Researcher: The target is a PqqD family protein from an Omnitrophica bacterium.

Target sequence: MDKLKIIYARSHDLVEREIEGELIIVPLTSGIGDLEDELFSLNEIGRDVWARIDGKRRVSQIVEELKEIYQVERRKITTDVLGFLAELAKRKLIVEESPCQVT

Starting nanobody, numbered sequentially: QVQLVESGGGLVQAEGSLRLSCLVSGDGVTLNYIGWYRQAPGKQREFVARIYKDFMKIYADSVRGRFTISKDNSKKTLYLQMGSLQPEDTAVYYCRLEQGGVYWGQGTQVTVSS

Backbone model:
């Protein structure tokens, strides 16, 4: 499975609040996040990824845009973004969109 | 070769504060996947807070709004600022690092009196 082709969208079952430059994500249901009821705080880079999880961008597009912003090696930013998205998906903070929904 | 040493525990009154530190040593260590766990007497070890690289901090709901995790990469030190402490926070607090394997510190005792 080519993870760079995945399109993610943010879950609807959460609340976002910005506090002192950090984005706080609070799941609204106990089934979101780890089963241990977790709260999430995203810093600058995490927010930039989060904002691009829009149900339209492929992971590869997210990686390319962040590479231009942060001026880092493609391999490093690719690995970091893929790992971050996997953590968010494992906790159900993001969900895969079906590419076939667009007609 | 990787070692984690916790400090900063002690006895504190309810509603008080403590700051825990975890010094990490070893060649090539990064604080990318590091956090705090705790174990109260007679209970299983439980997650408290964790840092995921420079992207995200994750907290257990039980400490939400009361505890703050942070790190200083240059000092190779992880911190836990604990506020509004309650007797239920009494536990041994452990630092845990993931890097090629799992490493634990020896723990530091936190006791909150009522």
């Amino acid at each position: 499975m080519d993870k760079l082709k995945i399109i993610y969208a943010r879950s609807h079952d959460l609340v976002e609040r910005e506090i002192e430059g950090e984005l706080i994500i609070v799941p609204l249901t106990s089934g979101i996040g780890d089963l241990e009821d977790e709260l999430f705080s995203l810093n600058e880079i995490g927010r930039d990824v989060w904002a691009r999880i829009d149900g339209k961008r492929r992971v590869s597009q997210i990686v390319e845009e962040l590479k231009e912003i942060y001026q880092v090696e493609r391999r490093k930013i690719t690995t970091d973004v893929l790992g971050f998205l996997a953590e968010l998906a494992k906790r159900k903070l993001i969900v895969e969109e079906s590419p076939c929904q667009v007609t | 070769q990787v070692q984690l040493v916790e400090s900063g525990g002690g006895l504190v009154q309810a509603e008080g504060s403590l700051r825990l530190s975890c010094l990490v040593s070893g060649d090539g260590v990064t604080l990318n996947y590091i956090g705090w766990y705790r174990q109260a007497p007679g209970k299983q070890r439980e997650f408290v807070a964790r840092i995921y690289k420079d992207f995200m901090k994750i907290y257990a709901d039980s400490v939400r709004g009361r505890f703050t995790i942070s790190k200083d990469n240059s000092k190779k030190t992880l911190y836990l600022q604990m506020g509004s402490l309650q007797p239920e926070d009494t536990a041994v607090y452990y630092c845990r690092l993931e890097q090629g394997g799992v490493y634990w510190g020896q723990g530091t005792q936190v006791t909150v009196s009522s």

Modeller: All structures and binding effects here are computed predictions, not measurements.

Researcher: The first step makes two substitutions in the binder's CDR2, Y52->V and F55->I. What do they do?

Modeller: Y52 hydrogen-bonds to the backbone of target G83 and F84 and rests against E87; F55 touches target I45, G46, V49, D80 and F84. Predicted affinity is far higher, making this pair the baseline. V52 retains only E87, while I55 keeps I45, D80, F84 and a backbone bond to N43. Binder D54 gains a salt bridge to target K76, though it also nears D80. Smaller side chains may seat the loop better, but neither substitution is isolated.

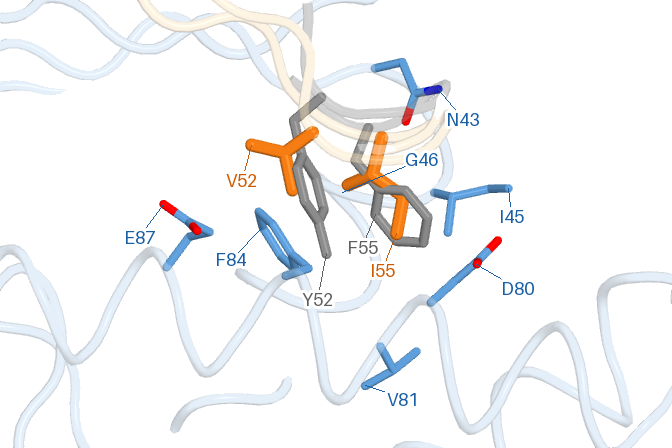
Binder Y52->V and F55->I near target I45, F84 and E87, with old side chains gray, new ones orange and target residues blue. Here and below, any dashes link polar atoms that lie close in one sampled model; the text goes by what most predictions agree on, which may be fewer bonds.

Researcher: And M56->R with I58->Q, also in CDR2?

Modeller: M56 nestles among target F40, L42, F84 and L88, and I58 lies against E38 and F40. The variant is far less likely to bind, by the model, which cannot place it reliably. Polar groups probably suit this greasy patch poorly.

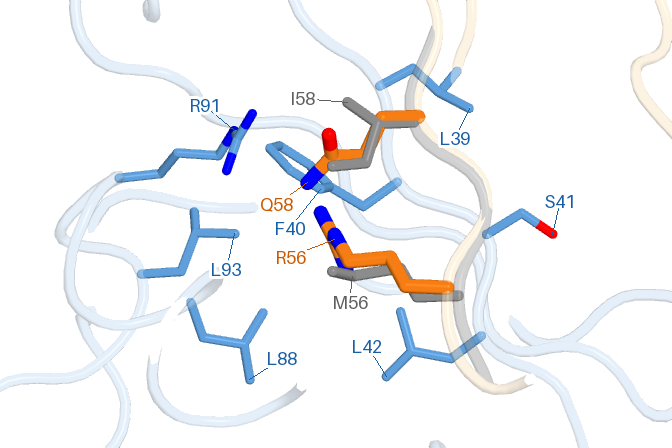
Binder M56->R and I58->Q, overlaid on the earlier pose, near target F40, L42 and L88.

Researcher: What about D54->W and I55->S?

Modeller: D54 pairs with target K76, and I55 covers I45 and F84. This comes out far behind in the prediction, with no dependable binding geometry. Losing either the salt bridge or the hydrophobic cover could be responsible.

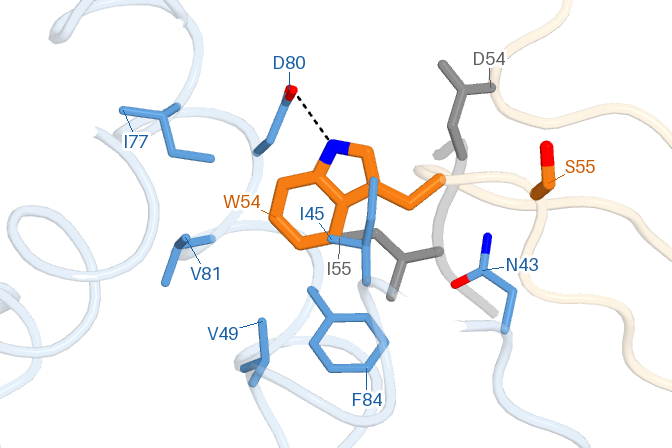
Binder D54->W and I55->S beside target N43, I45, D80 and F84.

Researcher: Suppose M56->L comes with K57->Q.

Modeller: M56 fills the hydrophobic patch, while K57 bonds backbone to backbone with target S41. The pair is greatly inferior by the score, and its placement is uncertain. Branched leucine may fit worse than flexible methionine, though glutamine could equally be at fault.

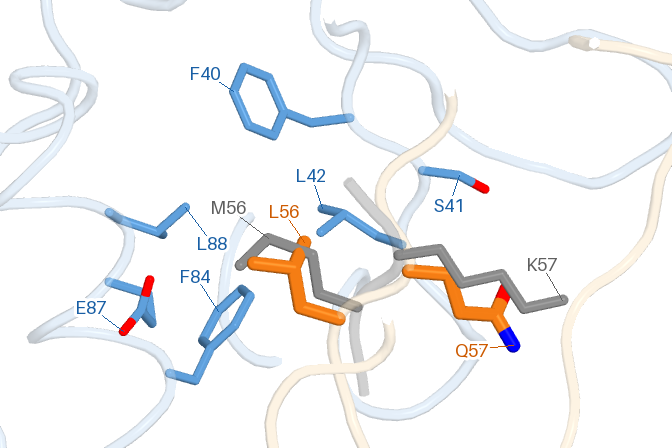
Binder M56->L and K57->Q near target F40, S41, L42 and F84.

Researcher: How does K57->Y fare alone?

Modeller: K57's only steady contact is that bond to target S41. Tyrosine is expected to hurt badly, and no convincing complex emerges. It could make the same backbone bond, so the contacts leave this unexplained.

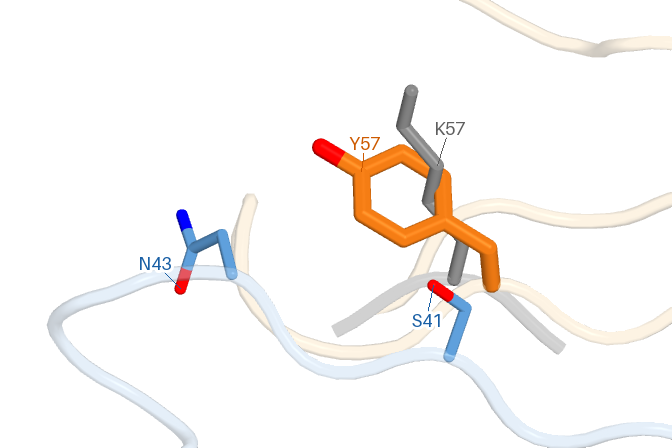
Binder K57->Y beside target S41 and N43.

Researcher: And I55->V with I58->T?

Modeller: Binder I55 touches target I45, D80 and F84; I58 touches E38 and F40. Predicted affinity is much lower, and the docking is unresolved. Both replacements keep their branching but offer less nonpolar surface, which may matter.

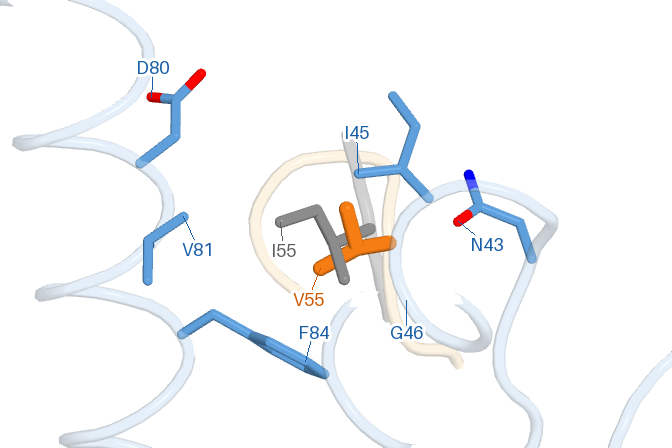
Binder I55->V near target I45, D80 and F84.

Researcher: R50 in CDR2 sits near another positive charge, target R91. What does R50->Y do?

Modeller: It falls far behind in the prediction, without a trustworthy pose. Removing the repulsion is apparently insufficient; perhaps the rigid ring fits poorly.

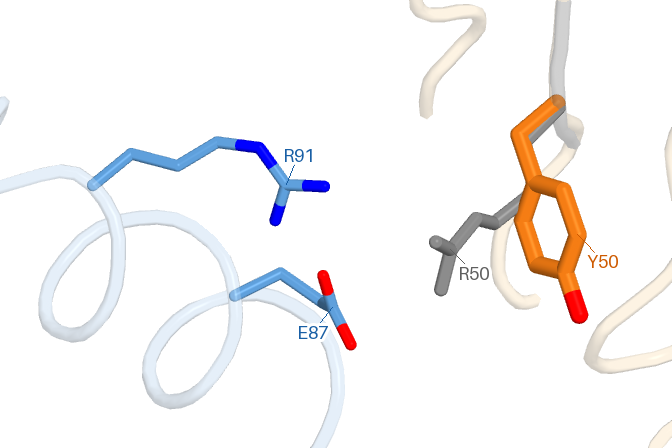
Binder R50->Y, overlaid on the earlier pose, near target E87 and R91.

Researcher: What happens with I58->L and Y59->R?

Modeller: I58 meets target E38 and F40, and neighbouring Y59 both touches L39 and bonds to its backbone. By the model, binding is much less likely, with no settled arrangement. Either substitution might disturb the pairing with this target strand.

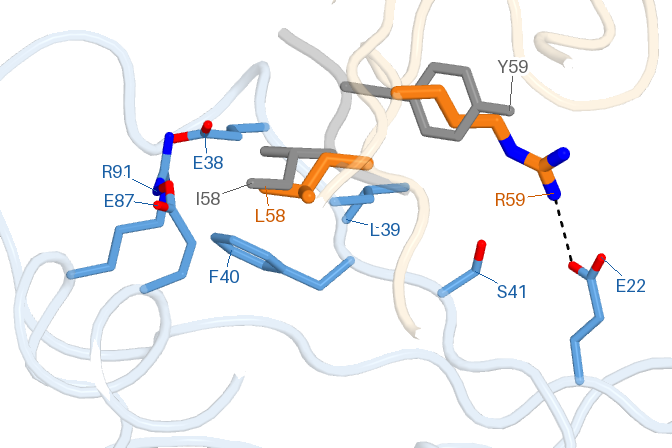
Binder I58->L and Y59->R along target E38, L39 and F40.

Researcher: In CDR1, Y33 only grazes target G83 and E87. How about Y33->Q?

Modeller: That is markedly inferior by the score. Q33 hydrogen-bonds to target E87, but binder K53 loses its salt bridge to target D80. The tyrosine may help hold CDR2 in position.

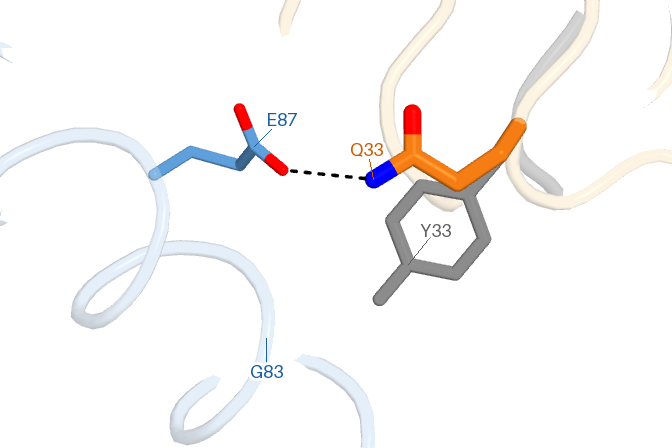
Binder Y33->Q near target G83 and E87.

Researcher: And Y33->F together with M56->D?

Modeller: Y33 has those light contacts, while M56 lies among the target's hydrophobic residues. The combination is expected to hurt greatly, and the model finds no reliable fit. Burying an acid is the likelier cause, though phenylalanine's effect cannot be separated.

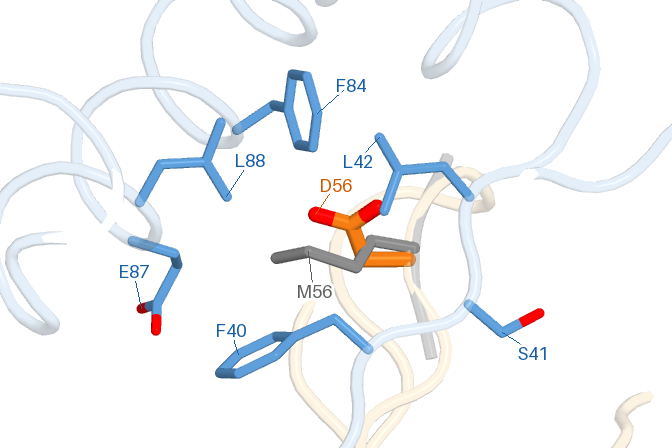
Binder M56->D, overlaid on the earlier pose, among target F40, L42, F84 and L88.

Researcher: G101 in CDR3 has no consistent contact with the target. What does G101->E do?

Modeller: It comes out ahead in the prediction and joins the baseline. E101 makes no lasting contact either, so the interface offers no explanation.

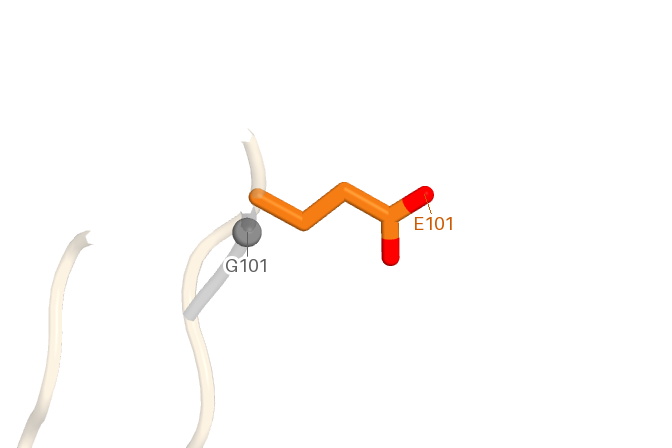
Binder G101->E, with no target residue close enough to draw.

Researcher: What about N32->D in CDR1 with R50->D?

Modeller: N32 has no regular target contact, and R50 faces target R91. Predicted affinity is higher, so both enter the baseline. D50 forms a salt bridge with R91, and binder I58 now touches that arginine too; D32 makes no steady contact. Turning repulsion into attraction is the plausible reason, although D32 may contribute.

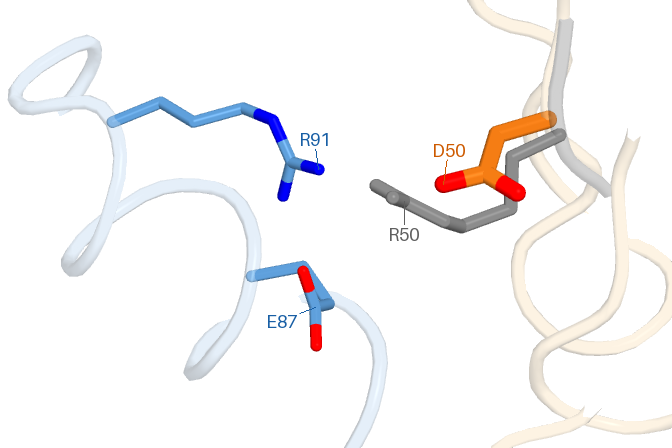
Binder R50->D near target E87 and R91.

Researcher: And D50->K with I55->F?

Modeller: D50 holds target R91, and I55 covers I45, D80 and F84. The variant is inferior by the score. K50 pairs with target E87 but sits near positive R91. F55 adds target G46 and V81, while binder D54 loses its bridge to K76. The restored repulsion or the ring's bulk could account for it.

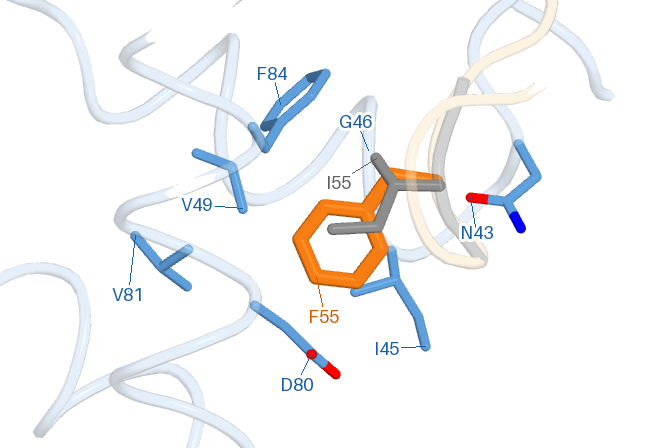
Binder I55->F near target I45, G46, V81 and F84.

Researcher: I58 now touches target E38, F40 and R91. What of I58->M?

Modeller: The model rates it far less likely to bind. M58 keeps F40 and R91 but loses E38. Isoleucine's branched shape seems to matter, beyond simply being hydrophobic.

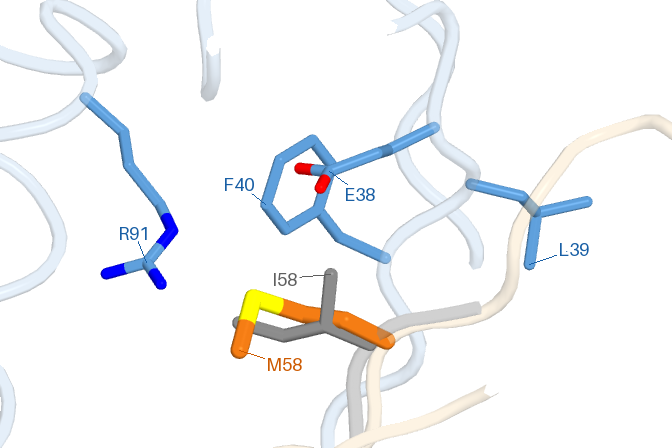
Binder I58->M near target E38, F40 and R91.

Researcher: How does I55->T compare?

Modeller: I55 lies against target I45, D80 and F84. With threonine, predicted affinity is far lower and the pose is doubtful. This lone substitution suggests that a small polar side chain cannot cover the site.

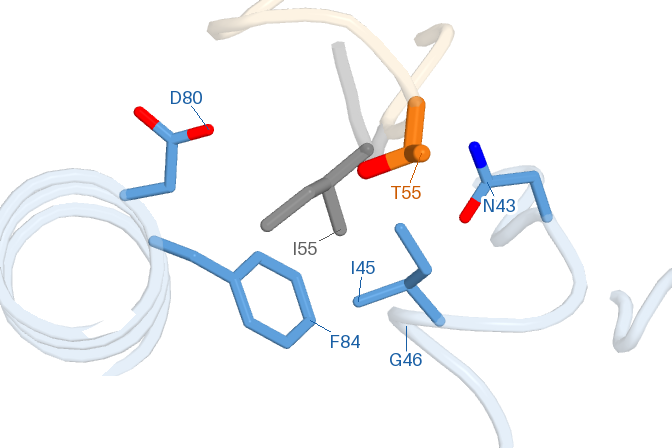
Binder I55->T, overlaid on the earlier pose, near target I45, D80 and F84.

Researcher: And K57->W, at the backbone bond to target S41?

Modeller: It is expected to hurt. W57 keeps the bond and adds contact with target N43, and binder D54 no longer sits near target D80. These contacts do not explain the decline, but no replacement tried for this lysine matches it.

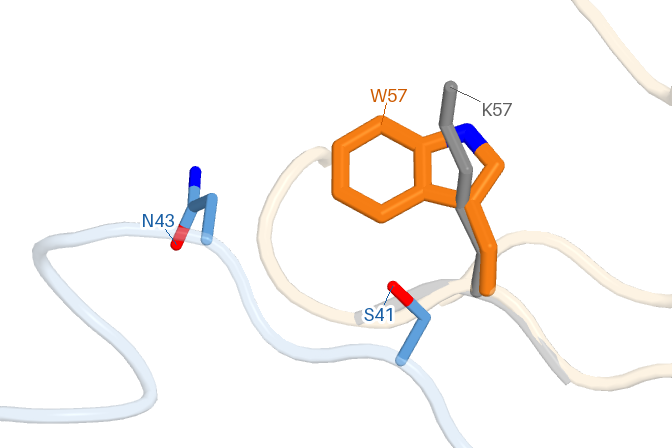
Binder K57->W beside target S41 and N43.

Researcher: What about D50->R with I55->F?

Modeller: D50 pairs with target R91, and I55 sits against I45, D80 and F84. This ends far behind in the prediction. R50 bridges to target E87 but approaches both K90 and R91. F55 spreads onto target G46, V49 and V81, binder V52 reaches F84, and binder D54 again loses K76. The added packing apparently cannot offset the poorer charge pairing.

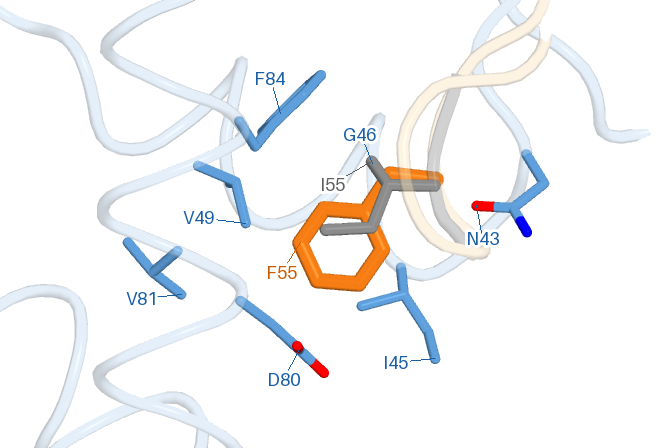
Binder I55->F near target I45, G46, V49, V81 and F84.

Researcher: Which design is best overall?

Modeller: The one carrying N32->D, R50->D, Y52->V, F55->I and G101->E. It is far superior to the start by the score, with a confidently modelled interface.

Final sequence: QVQLVESGGGLVQAEGSLRLSCLVSGDGVTLDYIGWYRQAPGKQREFVADIVKDIMKIYADSVRGRFTISKDNSKKTLYLQMGSLQPEDTAVYYCRLEQGEVYWGQGTQVTVSS

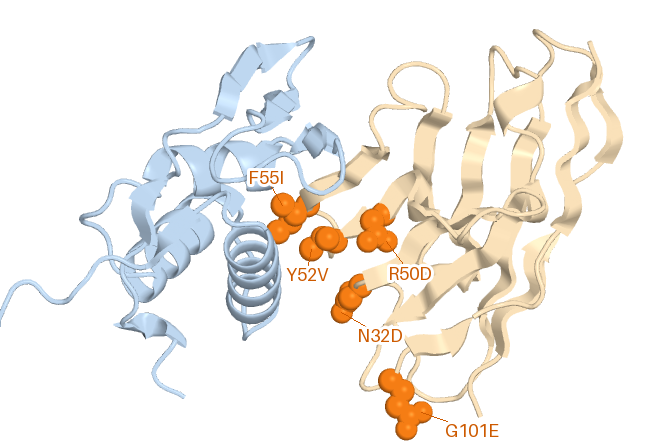
The final complex, with the target pale blue, the binder pale orange and side chains that differ from the start as orange spheres.

Researcher: What does this target want from a binder?

Modeller: The predictions favor an interface carried by CDR2, with binder positions 55, 57, 59 and 61 bonding backbone to backbone with target N43, S41, L39 and D37. They favor isoleucine at 55 against target I45 and F84, methionine at 56 among F40, L42, F84 and L88, and isoleucine at 58 over E38 and F40. Compact valine at 52 accompanies these.

Around that core, the preferred design pairs binder D50 with target R91, K53 with D80, and D54 with K76. It retains Y33 and K57, and E101 is favored for unclear reasons.

The predictions argue against polar residues at 55, 56 and 58, a positive charge or tyrosine at 50, and aromatics at 57. Extra contacts alone are a poor guide: several variants gain them yet have lower predicted affinity.